Q: The target is the SseB protein N-terminal domain-containing protein from Aerococcus, possibly just one domain of it: MEKDKTAQSLVVLLDQYKADRNPLTTLALMTGMPKATFYLIEEHHNGTPNQTATKNSQYWRTFQTKDDKQYLQTFTSLDKASAQLSEGADANVQHLNFNQIALMVMNDANALEGYVVDPEHSNAKFNRNIIEKIWRYA

The starting minibinder is: EAEFLFYDPNLPNGEVYIRGTLSIEDGEYYAEVDDIVYEIVILSQERKDGFIYWEYEVTNLETGSTSIQERRLPDLGLNDEDDDN

The predicted pose of the binder on its target:
Amino acid sequence: MEKDKTAQSLVVLLDQYKADRNPLTTLALMTGMPKATFYLIEEHHNGTPNQTATKNSQYWRTFQTKDDKQYLQTFTSLDKASAQLSEGADANVQHLNFNQIALMVMNDANALEGYVVDPEHSNAKFNRNIIEKIWRYA
Amino acid sequence: EAEFLFYDPNLPNGEVYIRGTLSIEDGEYYAEVDDIVYEIVILSQERKDGFIYWEYEVTNLETGSTSIQERRLPDLGLNDEDDDN
Repeated sequence: MEKDKTAQSLVVLLDQYKADRNPLTTLALMTGMPKATFYLIEEHHNGTPNQTATKNSQYWRTFQTKDDKQYLQTFTSLDKASAQLSEGADANVQHLNFNQIALMVMNDANALEGYVVDPEHSNAKFNRNIIEKIWRYA
Repeated sequence: EAEFLFYDPNLPNGEVYIRGTLSIEDGEYYAEVDDIVYEIVILSQERKDGFIYWEYEVTNLETGSTSIQERRLPDLGLNDEDDDN
């Protein structure tokens, strides 16, 4: 899908950075991240379409590390995100840009340490400190 | 896309902020700006106080013109092992 180009570019940027952490791969990742599209899993709690609810019952799936920190779970492709859905689960895949994810992480009410990209693959974690660095140069 | 500050001898001031698309091919780094391809060679780097201080050589592949630049950028520190091991 043409909509997945930016997400797959992020895979390349992450792979290059992990292979050789140098100023160019760092710069490429820093400048490419704000342009990336992220796929996330939106969960619904009531098991039916939430079209009449007066209160938000939707939330974004997270990943918990061994030290009890919560990371917003993100994926570089629709296929990777979809593979995490159980049959019959009342959840769907949505896509968001970097600014939307950063705002969610930086909102203290959400109690998020950061976001993780492709937990089953690269498992790259971007904490609040790293997000601020990217935001400043975006 | 990455923003670079480098000299291009064809420019009046000899310095310009250039926003280009980085690519890495066989361990060599390239940037394209307005259909001009530049080759970039990292000459040195030092990580200090949360920044990367680095020196690079940029070559305009159409003209052969080169320049050497020194810049600073934030060190992201992804997978920083010093504190977690």

Where do they meet?

A: Mainly along the target's helical stretch from P23 to K35, with Y17, R21, N22, F126 and K133 also involved. The binder uses its strands and both ends of its chain. All structures and binding effects here are computed, not measured, and may be mistaken.

Q: Call the best design so far the template. In trial 1, what happens to binding if we go with L76A?

A: It is predicted to get much weaker. The binder's loop residue L76 rests against the target's T26, L29, M30 and K133. With alanine, no reliable complex emerges, suggesting that this largely nonpolar patch needs a sizeable side chain.

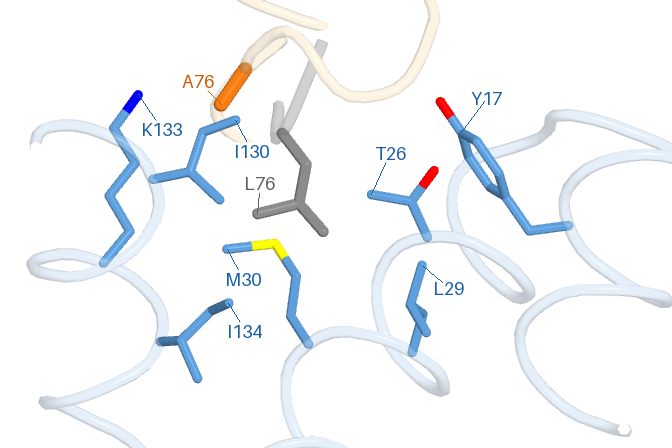
L76A beside the target's T26, L29, M30 and K133, with the old side chain gray, the new one orange and target residues blue. These views use one predicted model apiece and draw its polar contacts as dashes; the text follows the consensus of the predictions, so the two can differ.

Q: In trial 2, does D83E confer improved recognition of the target?

A: No, predicted recognition is about the same. Neither acid makes a lasting contact from the binder's tail, and the template stays.

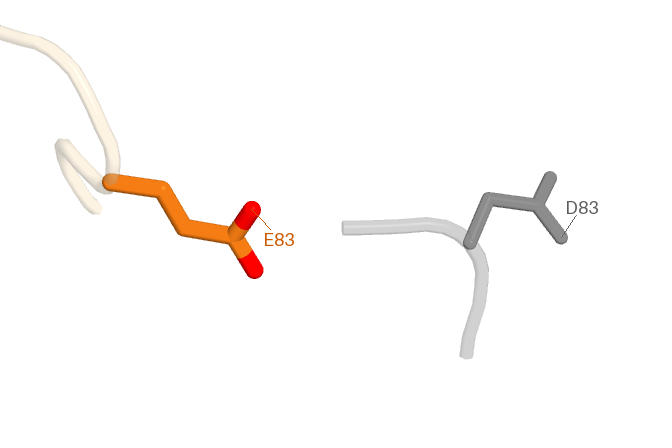
D83E, with the old binder overlaid on the new pose and no target residue near enough to draw.

Q: Say what G77A does to the interaction in trial 3.

A: Nothing notable; the modelled interaction holds. Glycine and alanine in this loop both just graze the target's Y17 and R21. The extra methyl seems tolerated but is not kept.

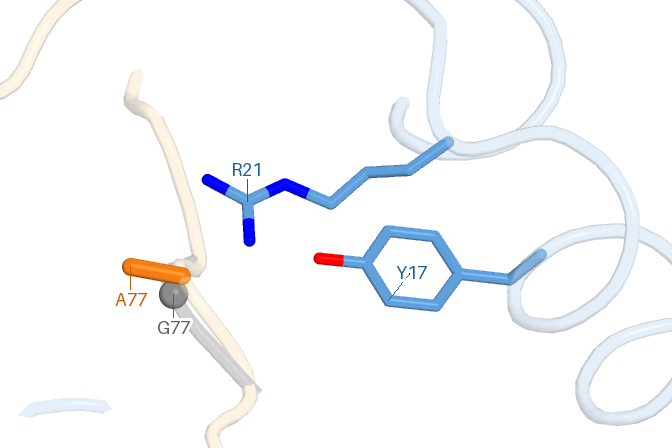
G77A near the target's Y17 and R21.

Q: Does the trial 4 variant, I42H with D75Y, bind less well than the template?

A: Yes, far less well in the prediction. The binder's strand residue I42 lies against the target's N22 and L24, while the backbone of its D75 hydrogen-bonds to the target's K133. The variant cannot be placed reliably. A polar ring may suit L24 poorly, or tyrosine may disturb the loop; either could be responsible.

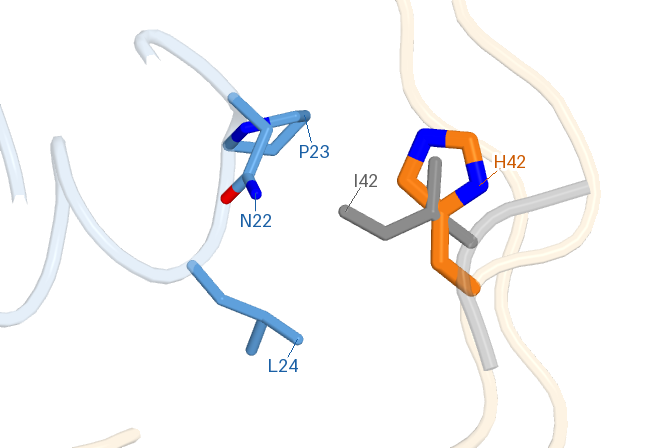
I42H beside the target's N22, P23 and L24.

Q: I need a binder at least as good as the template. Does E1S clear that bar in trial 5?

A: Yes, it is predicted to surpass it, and becomes the template. Glutamate makes a salt bridge to the target's K35 and a backbone hydrogen bond to T31; serine instead makes a backbone bond to K35. The binder's A2, E3 and I24 gain contact with the target's A28, T31 and T25, respectively, though its Y29 loses a bond to D20. A smaller first residue may let the terminus settle closer.

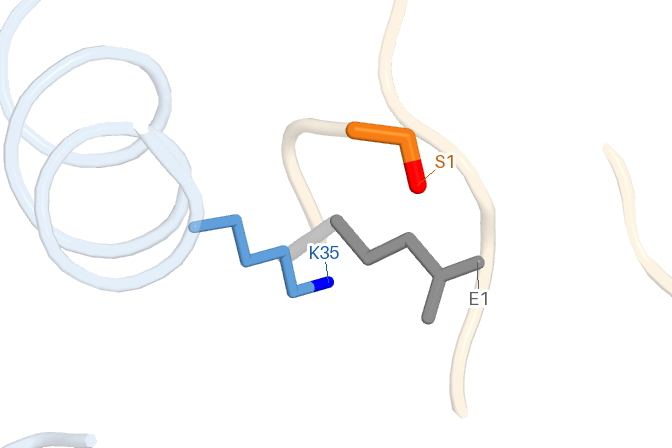
E1S near the target's K35, with the old binder overlaid on the new pose.

Q: What happens in trial 6 if we go with G77W and N79Y?

A: Predicted binding weakens. Both loop positions only skim the target beforehand; now tryptophan meets its R21 and tyrosine its K18. The binder's F4 and Q45 lose contact with the target's L24 and N22, but the contacts don't clearly explain the decline.

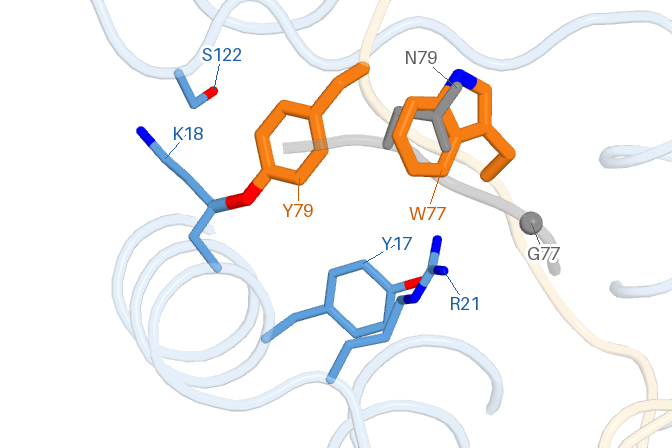
G77W and N79Y near the target's Y17, K18 and R21.

Q: Do I24V and L76K confer improved recognition in trial 7?

A: No, predicted recognition worsens sharply, with no dependable binding pose. The binder's strand residue I24 normally touches the target's Q16 and T25, with a backbone hydrogen bond to Q16. Valine shortens it, while lysine brings charge to the patch around the target's L29 and M30. This pair alone cannot apportion the loss.

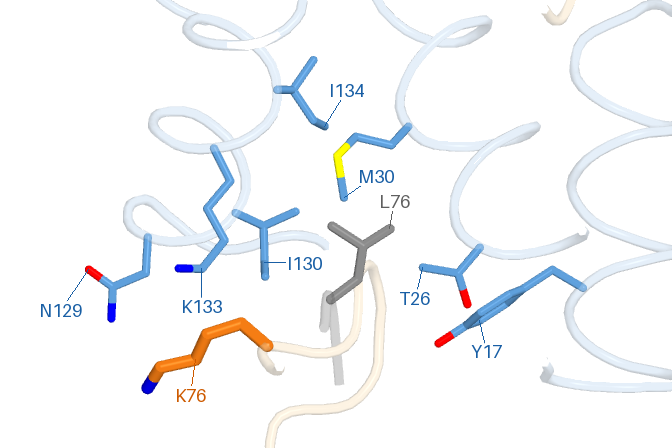
L76K near the target's T26, M30 and K133.

Q: Say what I24H does in trial 8.

A: The predicted interaction holds, and the template stays. Histidine still touches and hydrogen-bonds to the target's Q16, while contact with T25 passes to the binder's Y29. This position apparently accepts a polar ring.

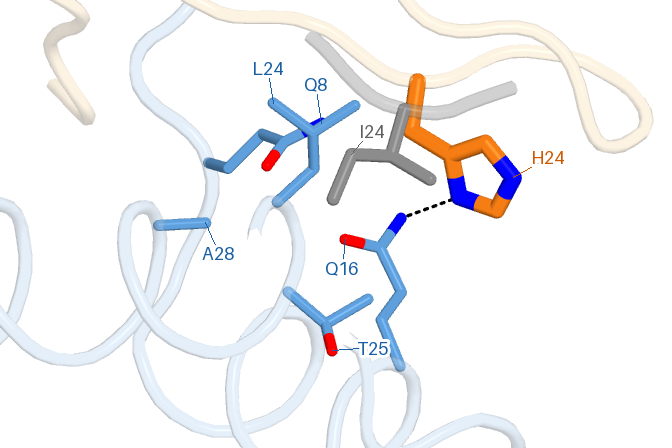
I24H near the target's Q16 and T25.

Q: Does I24V alone, in trial 9, bind less well than the template?

A: Yes, less well by prediction. Valine keeps no lasting hold on the target's Q16 or T25, and the binder's S1, Q45 and W54 each lose a contact. Since histidine is tolerated, reach probably matters more than hydrophobicity. The drop is milder than in trial 7, implicating L76K there too.

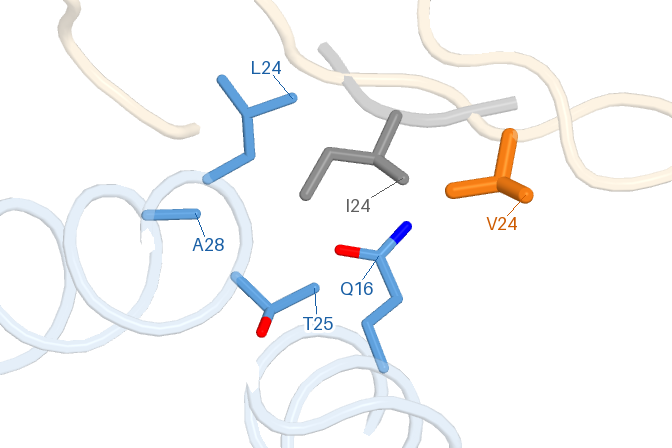
I24V near the target's Q16 and T25.

Q: Does Y29L with L73F clear the template's bar in trial 10?

A: No, it is predicted to fall far short, without a trustworthy pose. On the binder's strands, Y29 hydrogen-bonds to the target's N22 and touches L24, while L73 fits against P23, T26 and L27. Leucine cannot make tyrosine's side-chain bond, and phenylalanine may crowd the helix, but the effects are not separated.

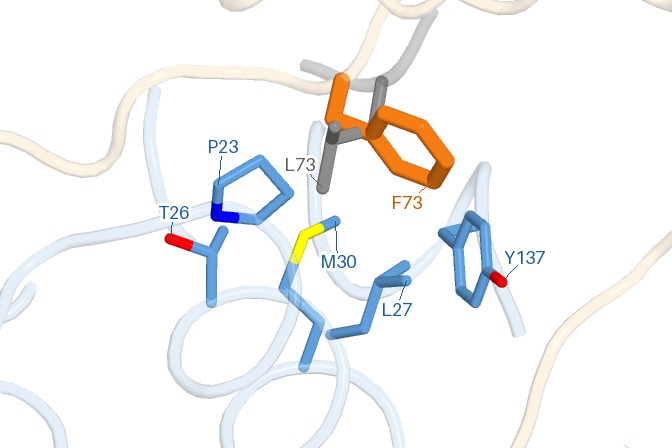
L73F beside the target's P23, T26 and L27.

Q: What happens in trial 11 with I52E and N79L?

A: Modelled binding gets much weaker, and the binder's placement becomes uncertain. Its strand residue I52 covers the target's P23 and T26, whereas its N79 only brushes R21. Burying a charge against proline is the likelier problem, though untested alone.

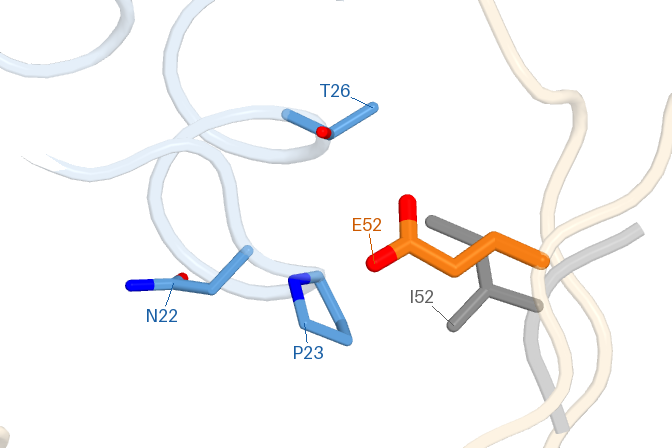
I52E near the target's N22, P23 and T26.

Q: Do Y29M and L78Q improve recognition in trial 12?

A: No, it is predicted to be far worse. Methionine keeps contact with the target's L24 but loses the bond to N22. The binder's loop residue L78 lies against the target's Y17 and F126, with a backbone bond to Y17; glutamine gives these up and merely grazes R21 and I130. Both losses plausibly matter.

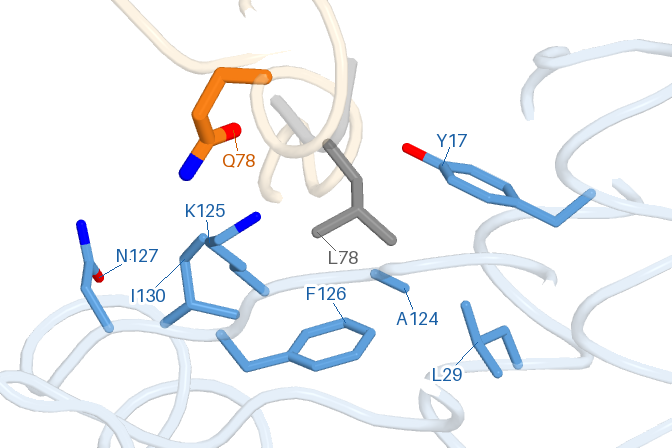
L78Q near the target's Y17, F126 and I130.

Q: Say what S1E and D80E do in trial 13.

A: They loosen the predicted interaction. Glutamate at the binder's first position touches the target's A7 instead of bonding to K35, and the contacts gained with T31 and T25 in trial 5 vanish. The other mutation loses only a faint touch on the target's K18, so reversing E1S is the likelier cause.

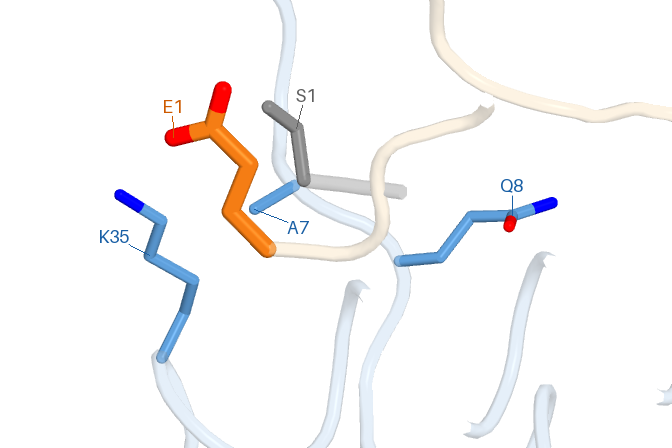
S1E near the target's A7, Q8 and K35.

Q: Does the trial 14 variant, L22A with G77A, bind less well?

A: Yes, it is expected to. The binder's strand residue L22 contacts the target's L24 and A28, and alanine loses both. The binder's A77 gains a backbone bond to the target's Y17. As G77A was neutral on the earlier template, the lost leucine is probably responsible.

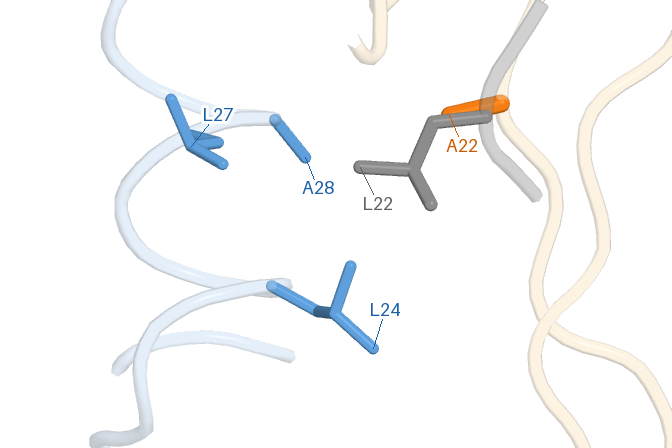
L22A beside the target's L24, L27 and A28.

Q: Does A2K with Q45S clear the bar in trial 15?

A: No, it falls short in the prediction. Lysine loses alanine's contact with the target's A28, and the binder's S1 and E3 let go of K35 and T31. Serine on the strand keeps the target's P23 but loses N22. A long, charged residue may unseat the terminus, though either mutation could contribute.

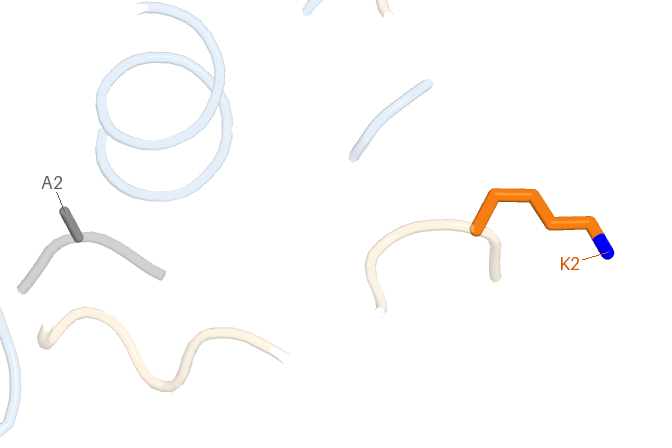
A2K, with the old binder overlaid on the new pose and no target residue near enough to draw.

Q: What happens in trial 16 with A2S and L5D?

A: Predicted binding improves, and both enter the template. Serine stays against the target's A28 and adds a hydrogen bond to its backbone. The binder's strand position 5 has no lasting contact as leucine or aspartate. The new bond is a plausible explanation, but neither mutation is tested alone.

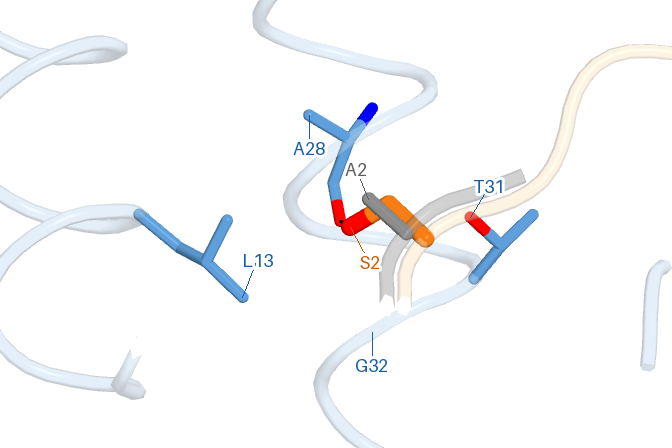
A2S near the target's A28, T31 and G32.

Q: Do Q45N and D83S improve recognition in trial 17?

A: No, predicted recognition worsens. The shorter asparagine keeps the target's P23 but loses N22. The binder's D83 touches the target's T65 in this template, and serine does not. Either loss could matter.

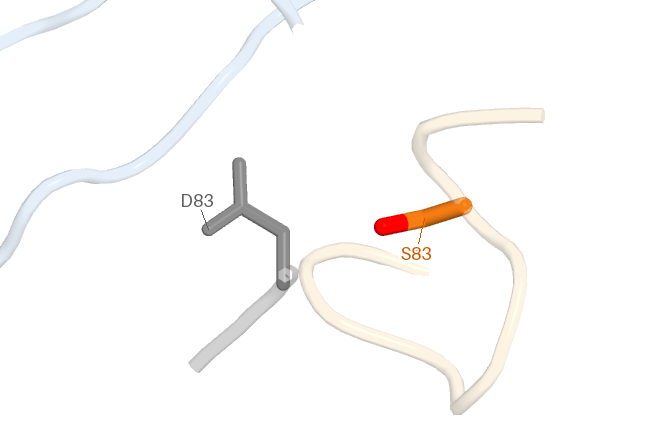
D83S, with the old binder overlaid on the new pose and no target residue near enough to draw.

Q: Which design is best overall?

A: The one carrying E1S, A2S and L5D. It has a confidently modelled interface and is predicted to bind far better than the start: SSEFDFYDPNLPNGEVYIRGTLSIEDGEYYAEVDDIVYEIVILSQERKDGFIYWEYEVTNLETGSTSIQERRLPDLGLNDEDDDN

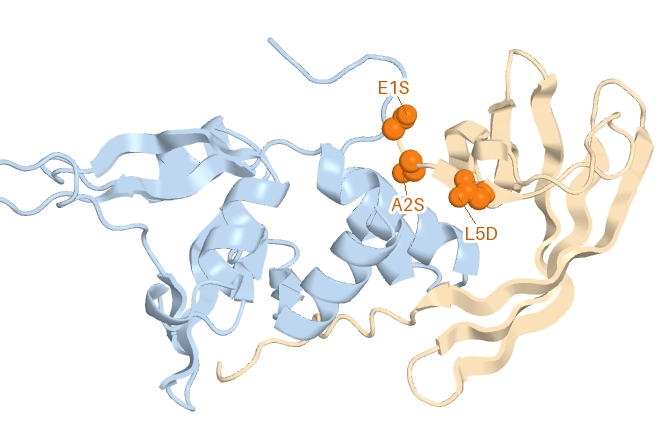
The final complex, with the target pale blue, the binder pale orange and side chains that differ from the start as orange spheres.

Q: What does this target want from a binder?

A: The predictions favor nonpolar cover for the target's P23 to M30, supplied by the binder's F4, L22, I40, I42, I52, W54, L73 and L76, with its L78 against the target's Y17 and F126. L76 has the most direct support; the others are inferred from contacts or paired mutations.

Around that core, they favor small residues at binder positions 1 and 2, with serine in both, and isoleucine or histidine at 24 to reach the target's Q16. They also favor keeping the binder's Y29 and Q45 beside the target's N22. They count against shrinking binder residues 22, 24 or 76, putting polar or charged groups into the core, and adding aromatic bulk at 77 and 79 together.